# Substitutions in a minibinder against a HEPN domain protein

A lysine at the edge of a hydrophobic helical surface marked the binding site on the target, a bacterial Apea-like HEPN domain-containing protein. The starting 93-residue minibinder was modelled with its first helix along that surface and two acidic side chains paired with the lysine. None of the binders was made or assayed, and all structures and binding effects were computed.

Target sequence: MEERLNNLASEVFRIFARFEYALKAAGFHTGNGDAKPDWQKFAQSLSQTFENPSDAEFRTAVKYILEHPPKKQVIDGGNLSWSDAPPATNLQSDRVLTYVRRVRNNLFHGGKFNGRWFEPERSELLLKHSLTILIVCLQNSDEVRMAFDSE

Starting binder: HRRYPASLEFHLILLRFVLDAEEAAASSGRDSRGARRASEELIAAAEEAYEEKASGRNPEEAERLVDRVAEAFRALGVSESQLSQLRRPFRSL

Each design was compared with its parent, the best design up to that point. Substitutions always refer to the binder.

## Helix 1 and the periphery

Introducing I13W gave a large decline in predicted binding. Binder I13, in helix 1, had rested against target I135, whereas the variant could not be placed reliably on the target. The bulky indole may not have fitted where the smaller aliphatic side chain did.

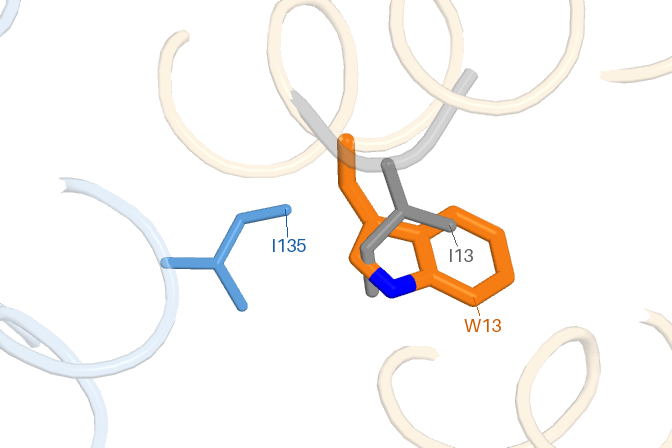
I13W near target I135, overlaid on the parent's pose, with the old side chain gray, the new one orange and target residues blue. Each close-up shows one of several predicted models, with close polar atoms joined by dashes; the text counts only contacts that most of the models share.

The predicted affinity conferred by H1S+S32V+R33E+E41R exceeded that of the parent. In the binder's N-terminal loop, S1 gave up the contact that H1 had made with target E151. In helix 2, where the three original residues had no persistent target contacts, V32 now grazed target R4, E33 grazed M1 and R4, and R41 remained unengaged. An acid may have suited the vicinity of R4 better than an arginine, but no substitution was isolated. This design became the parent.

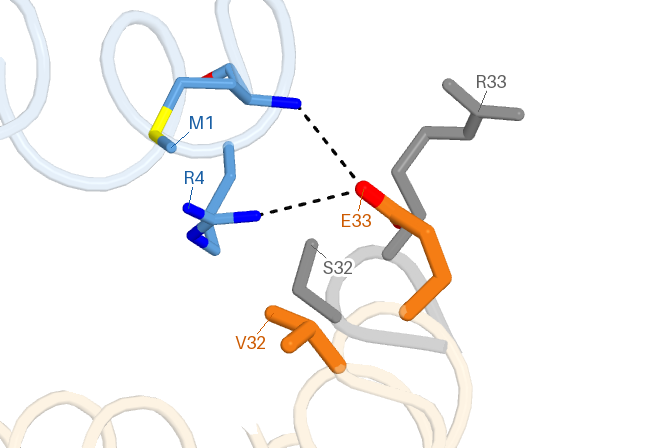
R33E and S32V with target M1 and R4.

With H11A, the binder was predicted to bind more strongly. H11, in helix 1, had hydrogen-bonded to target E11 and R18 and lain against I15, while alanine only brushed I15 and R18. Nearby, binder R2 gained a backbone hydrogen bond with target F148 and contact with D149, and binder Y4 bonded to the backbone of R18. Binder A6 lost its bond to R18, and binder L8 its contacts with I15 and F148. The smaller side chain may have let the N-terminal segment settle more favorably. H11A was carried forward.

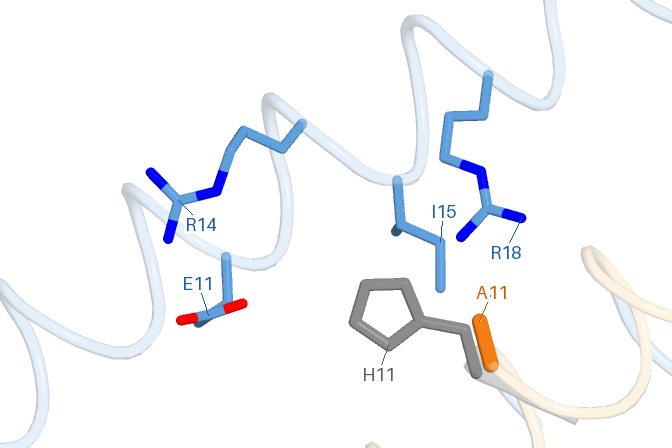
H11A with target E11, R14, I15 and R18.

## The middle of helix 1

R16Q was classed as strongly affinity-reducing in the predictions. Binder R16 had lain against target K128, L131 and T132 and hydrogen-bonded to T132, despite sharing a positive charge with K128. Glutamine yielded no dependable complex. It can also form hydrogen bonds, so arginine's reach or charge may have mattered.

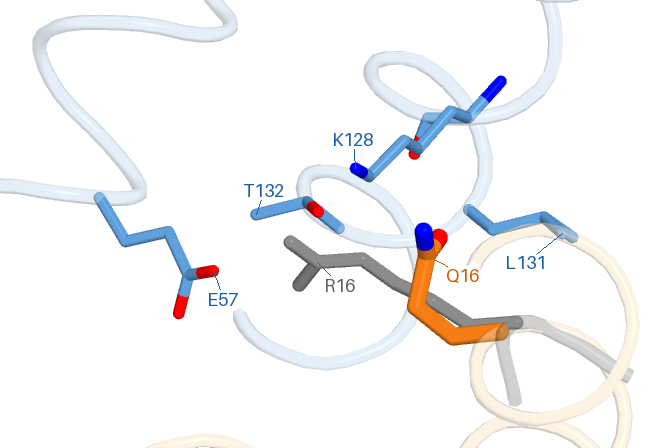
R16Q overlaid on the parent's pose, with target E57, K128, L131 and T132.

Introducing R16F produced a steep fall in predicted binding, and the binding mode became uncertain. Phenylalanine offered a nonpolar surface for target L131, but it could neither bond to T132 nor flex like arginine.

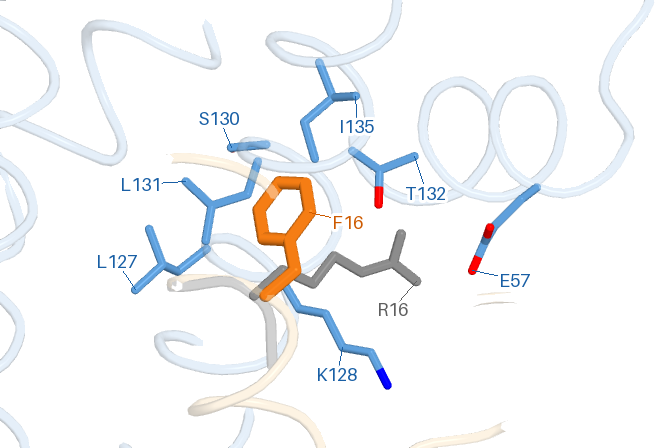
R16F overlaid on the parent's pose, with target residues including K128, L131 and T132.

The computed affinity of A11I+L12E+L15V+E33D trailed far behind that of the parent, with no trustworthy placement. Binder L12 had sat among target I15, F19, L134 and I135, and binder L15 against V12, I15 and L131. A11 and E33 had made only marginal contacts. Burying a carboxylate at position 12 was a plausible cause, although added bulk at 11, a shorter side chain at 15 or the change at 33 could also have contributed.

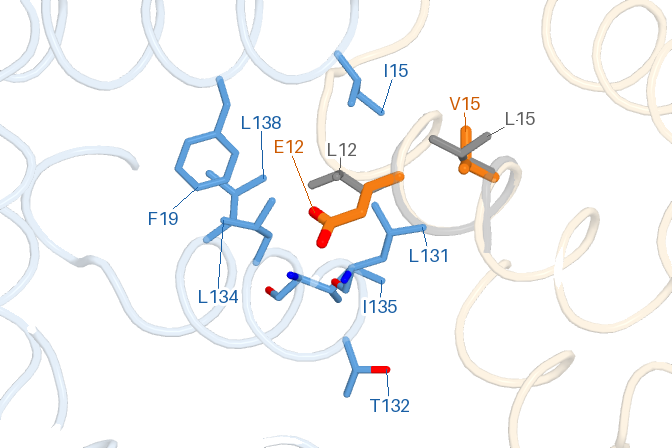
L12E and L15V overlaid on the parent's pose, with target residues including I15, F19, L131, L134 and I135.

When edited by R16H, the binder was expected to bind far more weakly, and no well-defined complex emerged. Histidine is shorter than arginine and mostly neutral, so it probably could not combine packing along target K128 and L131 with the bond to T132.

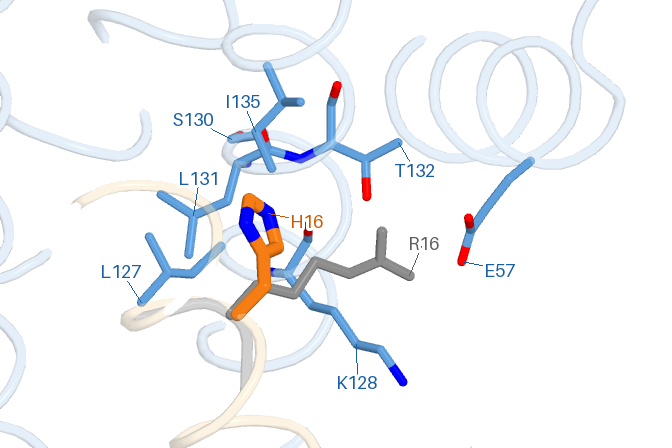
R16H overlaid on the parent's pose, with target residues including K128, L131 and T132.

R16Y+F17A+V18L+S92R ranked as severely detrimental to predicted affinity and left the binder's position unresolved. Of the replaced residues, only R16 had engaged the target consistently; F17 and V18 in helix 1 and S92 in helix 4 had not. Losing the arginine was the likeliest explanation, given the single substitutions there, though F17A might also have disturbed the binder's fold.

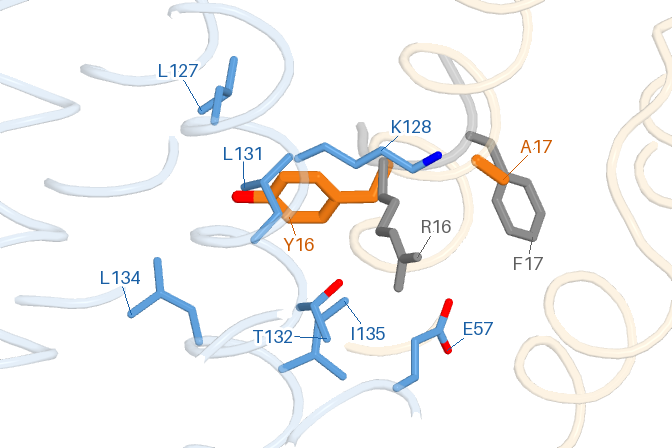
R16Y and F17A overlaid on the parent's pose, with target residues including K128, L131, T132 and I135.

## The flanks of the hydrophobic surface

Introducing L19K caused a large drop in predicted binding. Binder L19, in helix 1, had nestled against target L8, L127 and K128, while the variant had no reliable docked arrangement. Lysine probably matched this largely nonpolar patch poorly, and it would have brought a positive charge close to K128.

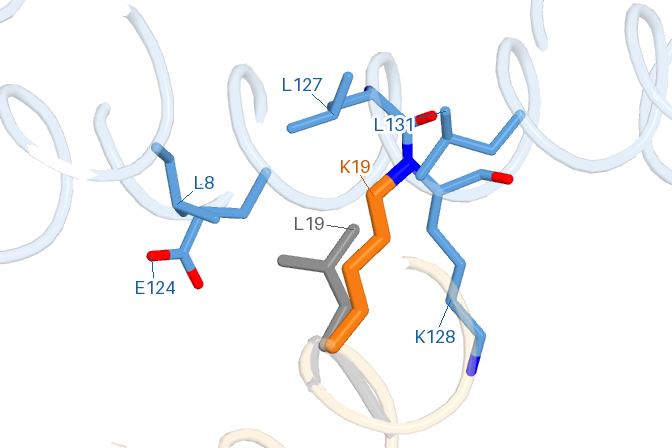
L19K overlaid on the parent's pose, with target L8, E124, L127, K128 and L131.

The predicted affinity conferred by E9H fell well short of the parent's. Binder E9, early in helix 1, had touched and hydrogen-bonded to target Q139. In a shifted complex, histidine instead contacted L138 and R145 and made a backbone hydrogen bond with D149. Binder S7, L8 and S79 gained contacts with target D149, F148 and E57, respectively, but binder R2 lost F148 and D149, and Y4 lost its bond to R18. The link to Q139 may therefore have helped hold the helix in register.

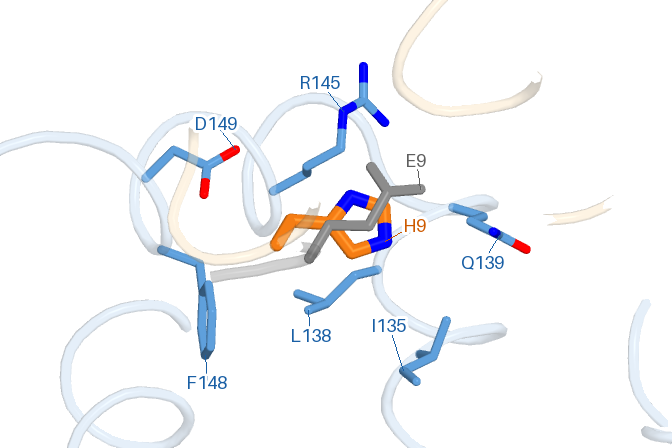
E9H with target residues including L138, Q139, R145 and D149.

With E9R+L19A, the binder was predicted to bind much less strongly and could not be positioned with confidence. The pair replaced the acid that bonded to target Q139 and trimmed the leucine covering target L8, L127 and K128. Either change could have been responsible.

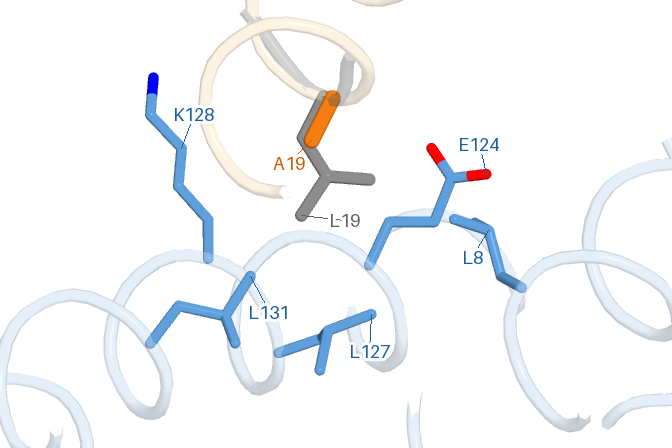
L19A overlaid on the parent's pose, with target L8, E124, L127, K128 and L131.

## The ends of helix 1 and neighboring helix 2

P5L+V18L was classed as affinity-enhancing in the predictions. Binder L5 lay against target V144 and F148, as proline had, and position 18 still had no stable target contact. Binder Y4 gained packing with target R18 while losing A22, and binder Q82 gained packing with E57. Leucine may have covered the nonpolar patch better or stabilized helix 1 at either position, but the two effects were not separated. This design became the parent.

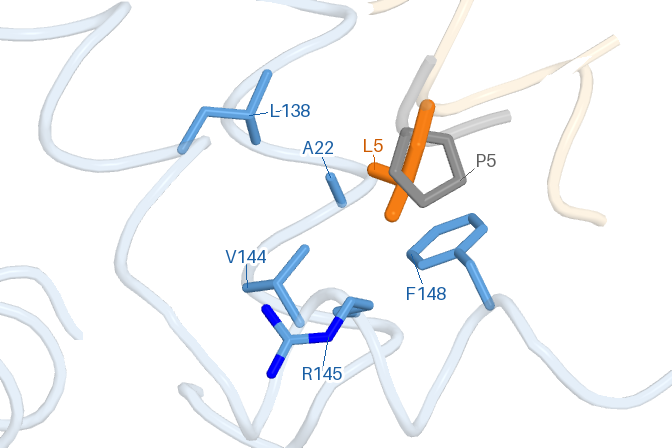
P5L with target A22, L138, V144, R145 and F148.

Introducing S7Y+E22Y sharply lowered predicted binding and left no credible complex. In helix 1, S7 had hydrogen-bonded to target R18, and E22 had formed a salt bridge with target R4 despite lying near the acidic E124. Tyrosine would have added considerable bulk at 7 and removed the charge at 22, and either could have been costly.

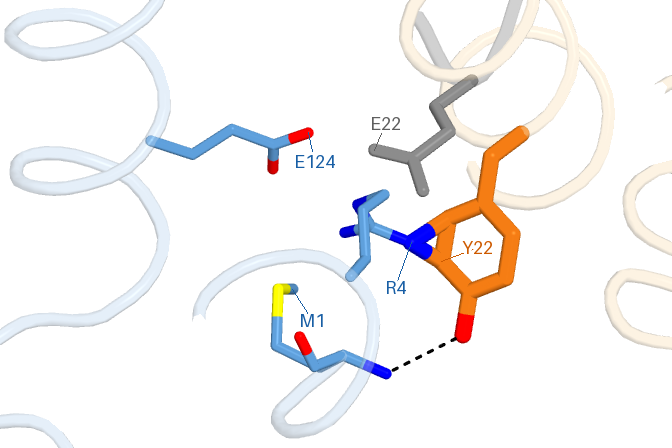
E22Y with target M1, R4 and E124.

The computed affinity of I13L+R36D was far below the parent's, and its placement was unreliable. Binder I13 had contacted target I135, and R36, in helix 2, had leaned on target R4 despite their like charges. Leucine kept the size of isoleucine but changed its branching, while aspartate shortened the side chain and reversed its charge. This design alone could not apportion the loss.

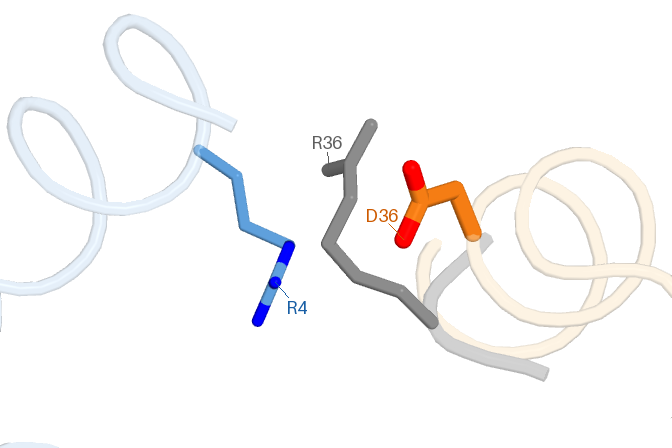
R36D overlaid on the parent's pose, with target R4.

With R36D alone, the binder was expected to bind less strongly than the parent. Aspartate still touched target R4 but formed no salt bridge, and the distant backbone bond between binder R2 and target F148 disappeared. The local contacts did not explain why removing a like-charge pair was unfavorable. The milder loss suggested that I13L had contributed to the previous result, consistent with a need for isoleucine's shape against I135.

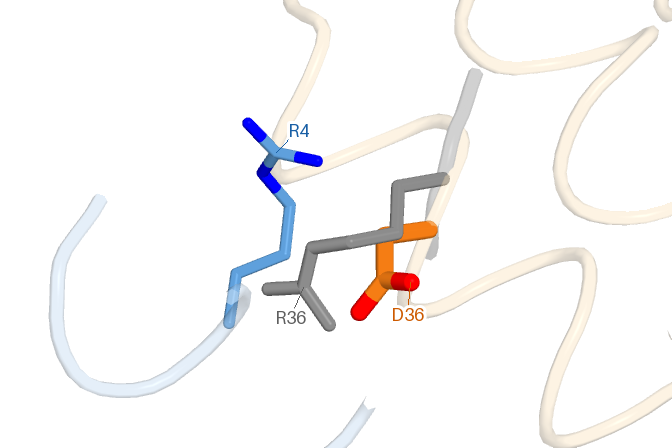
R36D with target R4.

## Preferences of the site

The best design carried H1S, P5L, H11A, V18L, S32V, R33E and E41R. It had a confidently modelled interface and was predicted to bind far better than the starting binder.

Final binder: SRRYLASLEFALILLRFLLDAEEAAASSGRDVEGARRASERLIAAAEEAYEEKASGRNPEEAERLVDRVAEAFRALGVSESQLSQLRRPFRSL

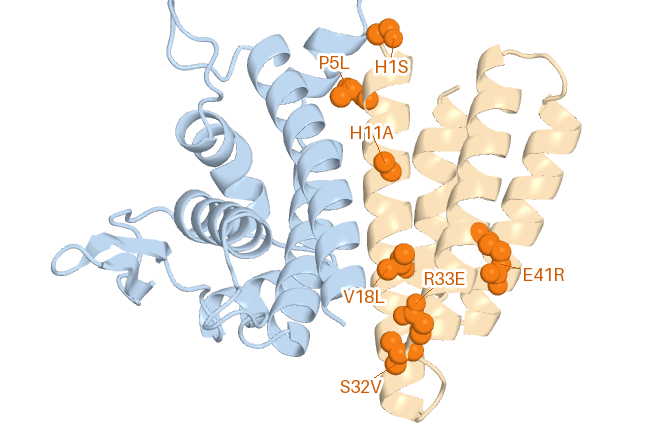
The final complex, with the target pale blue, the binder pale orange and side chains differing from the start as orange spheres.

The predictions favored an aliphatic face on binder helix 1. Leucines at 8, 12, 15 and 19 covered the target surface running from F19 and L138 through I15 and L131 to L127, with isoleucine at 13 against I135. Alanine was preferred to histidine at 11, and leucine at 5 was compatible with target V144 and F148.

Around this face, the predictions favored arginine at 16 for target T132, glutamate at 9 for Q139, and arginine over aspartate at 36. The best model also paired binder D20 and E23 with target K128, E22 with R4, Y4 and S7 with R18, and R2 with F148, although those side chains were not varied individually.

The changes to avoid, according to the predictions, were tryptophan at 13, glutamine or rings at 16, histidine at 9 and lysine at 19. Evidence against an acid at 12, leucine at 13, alanine at 19 and tyrosine at 7 or 22 was less direct, since it came from combined substitutions.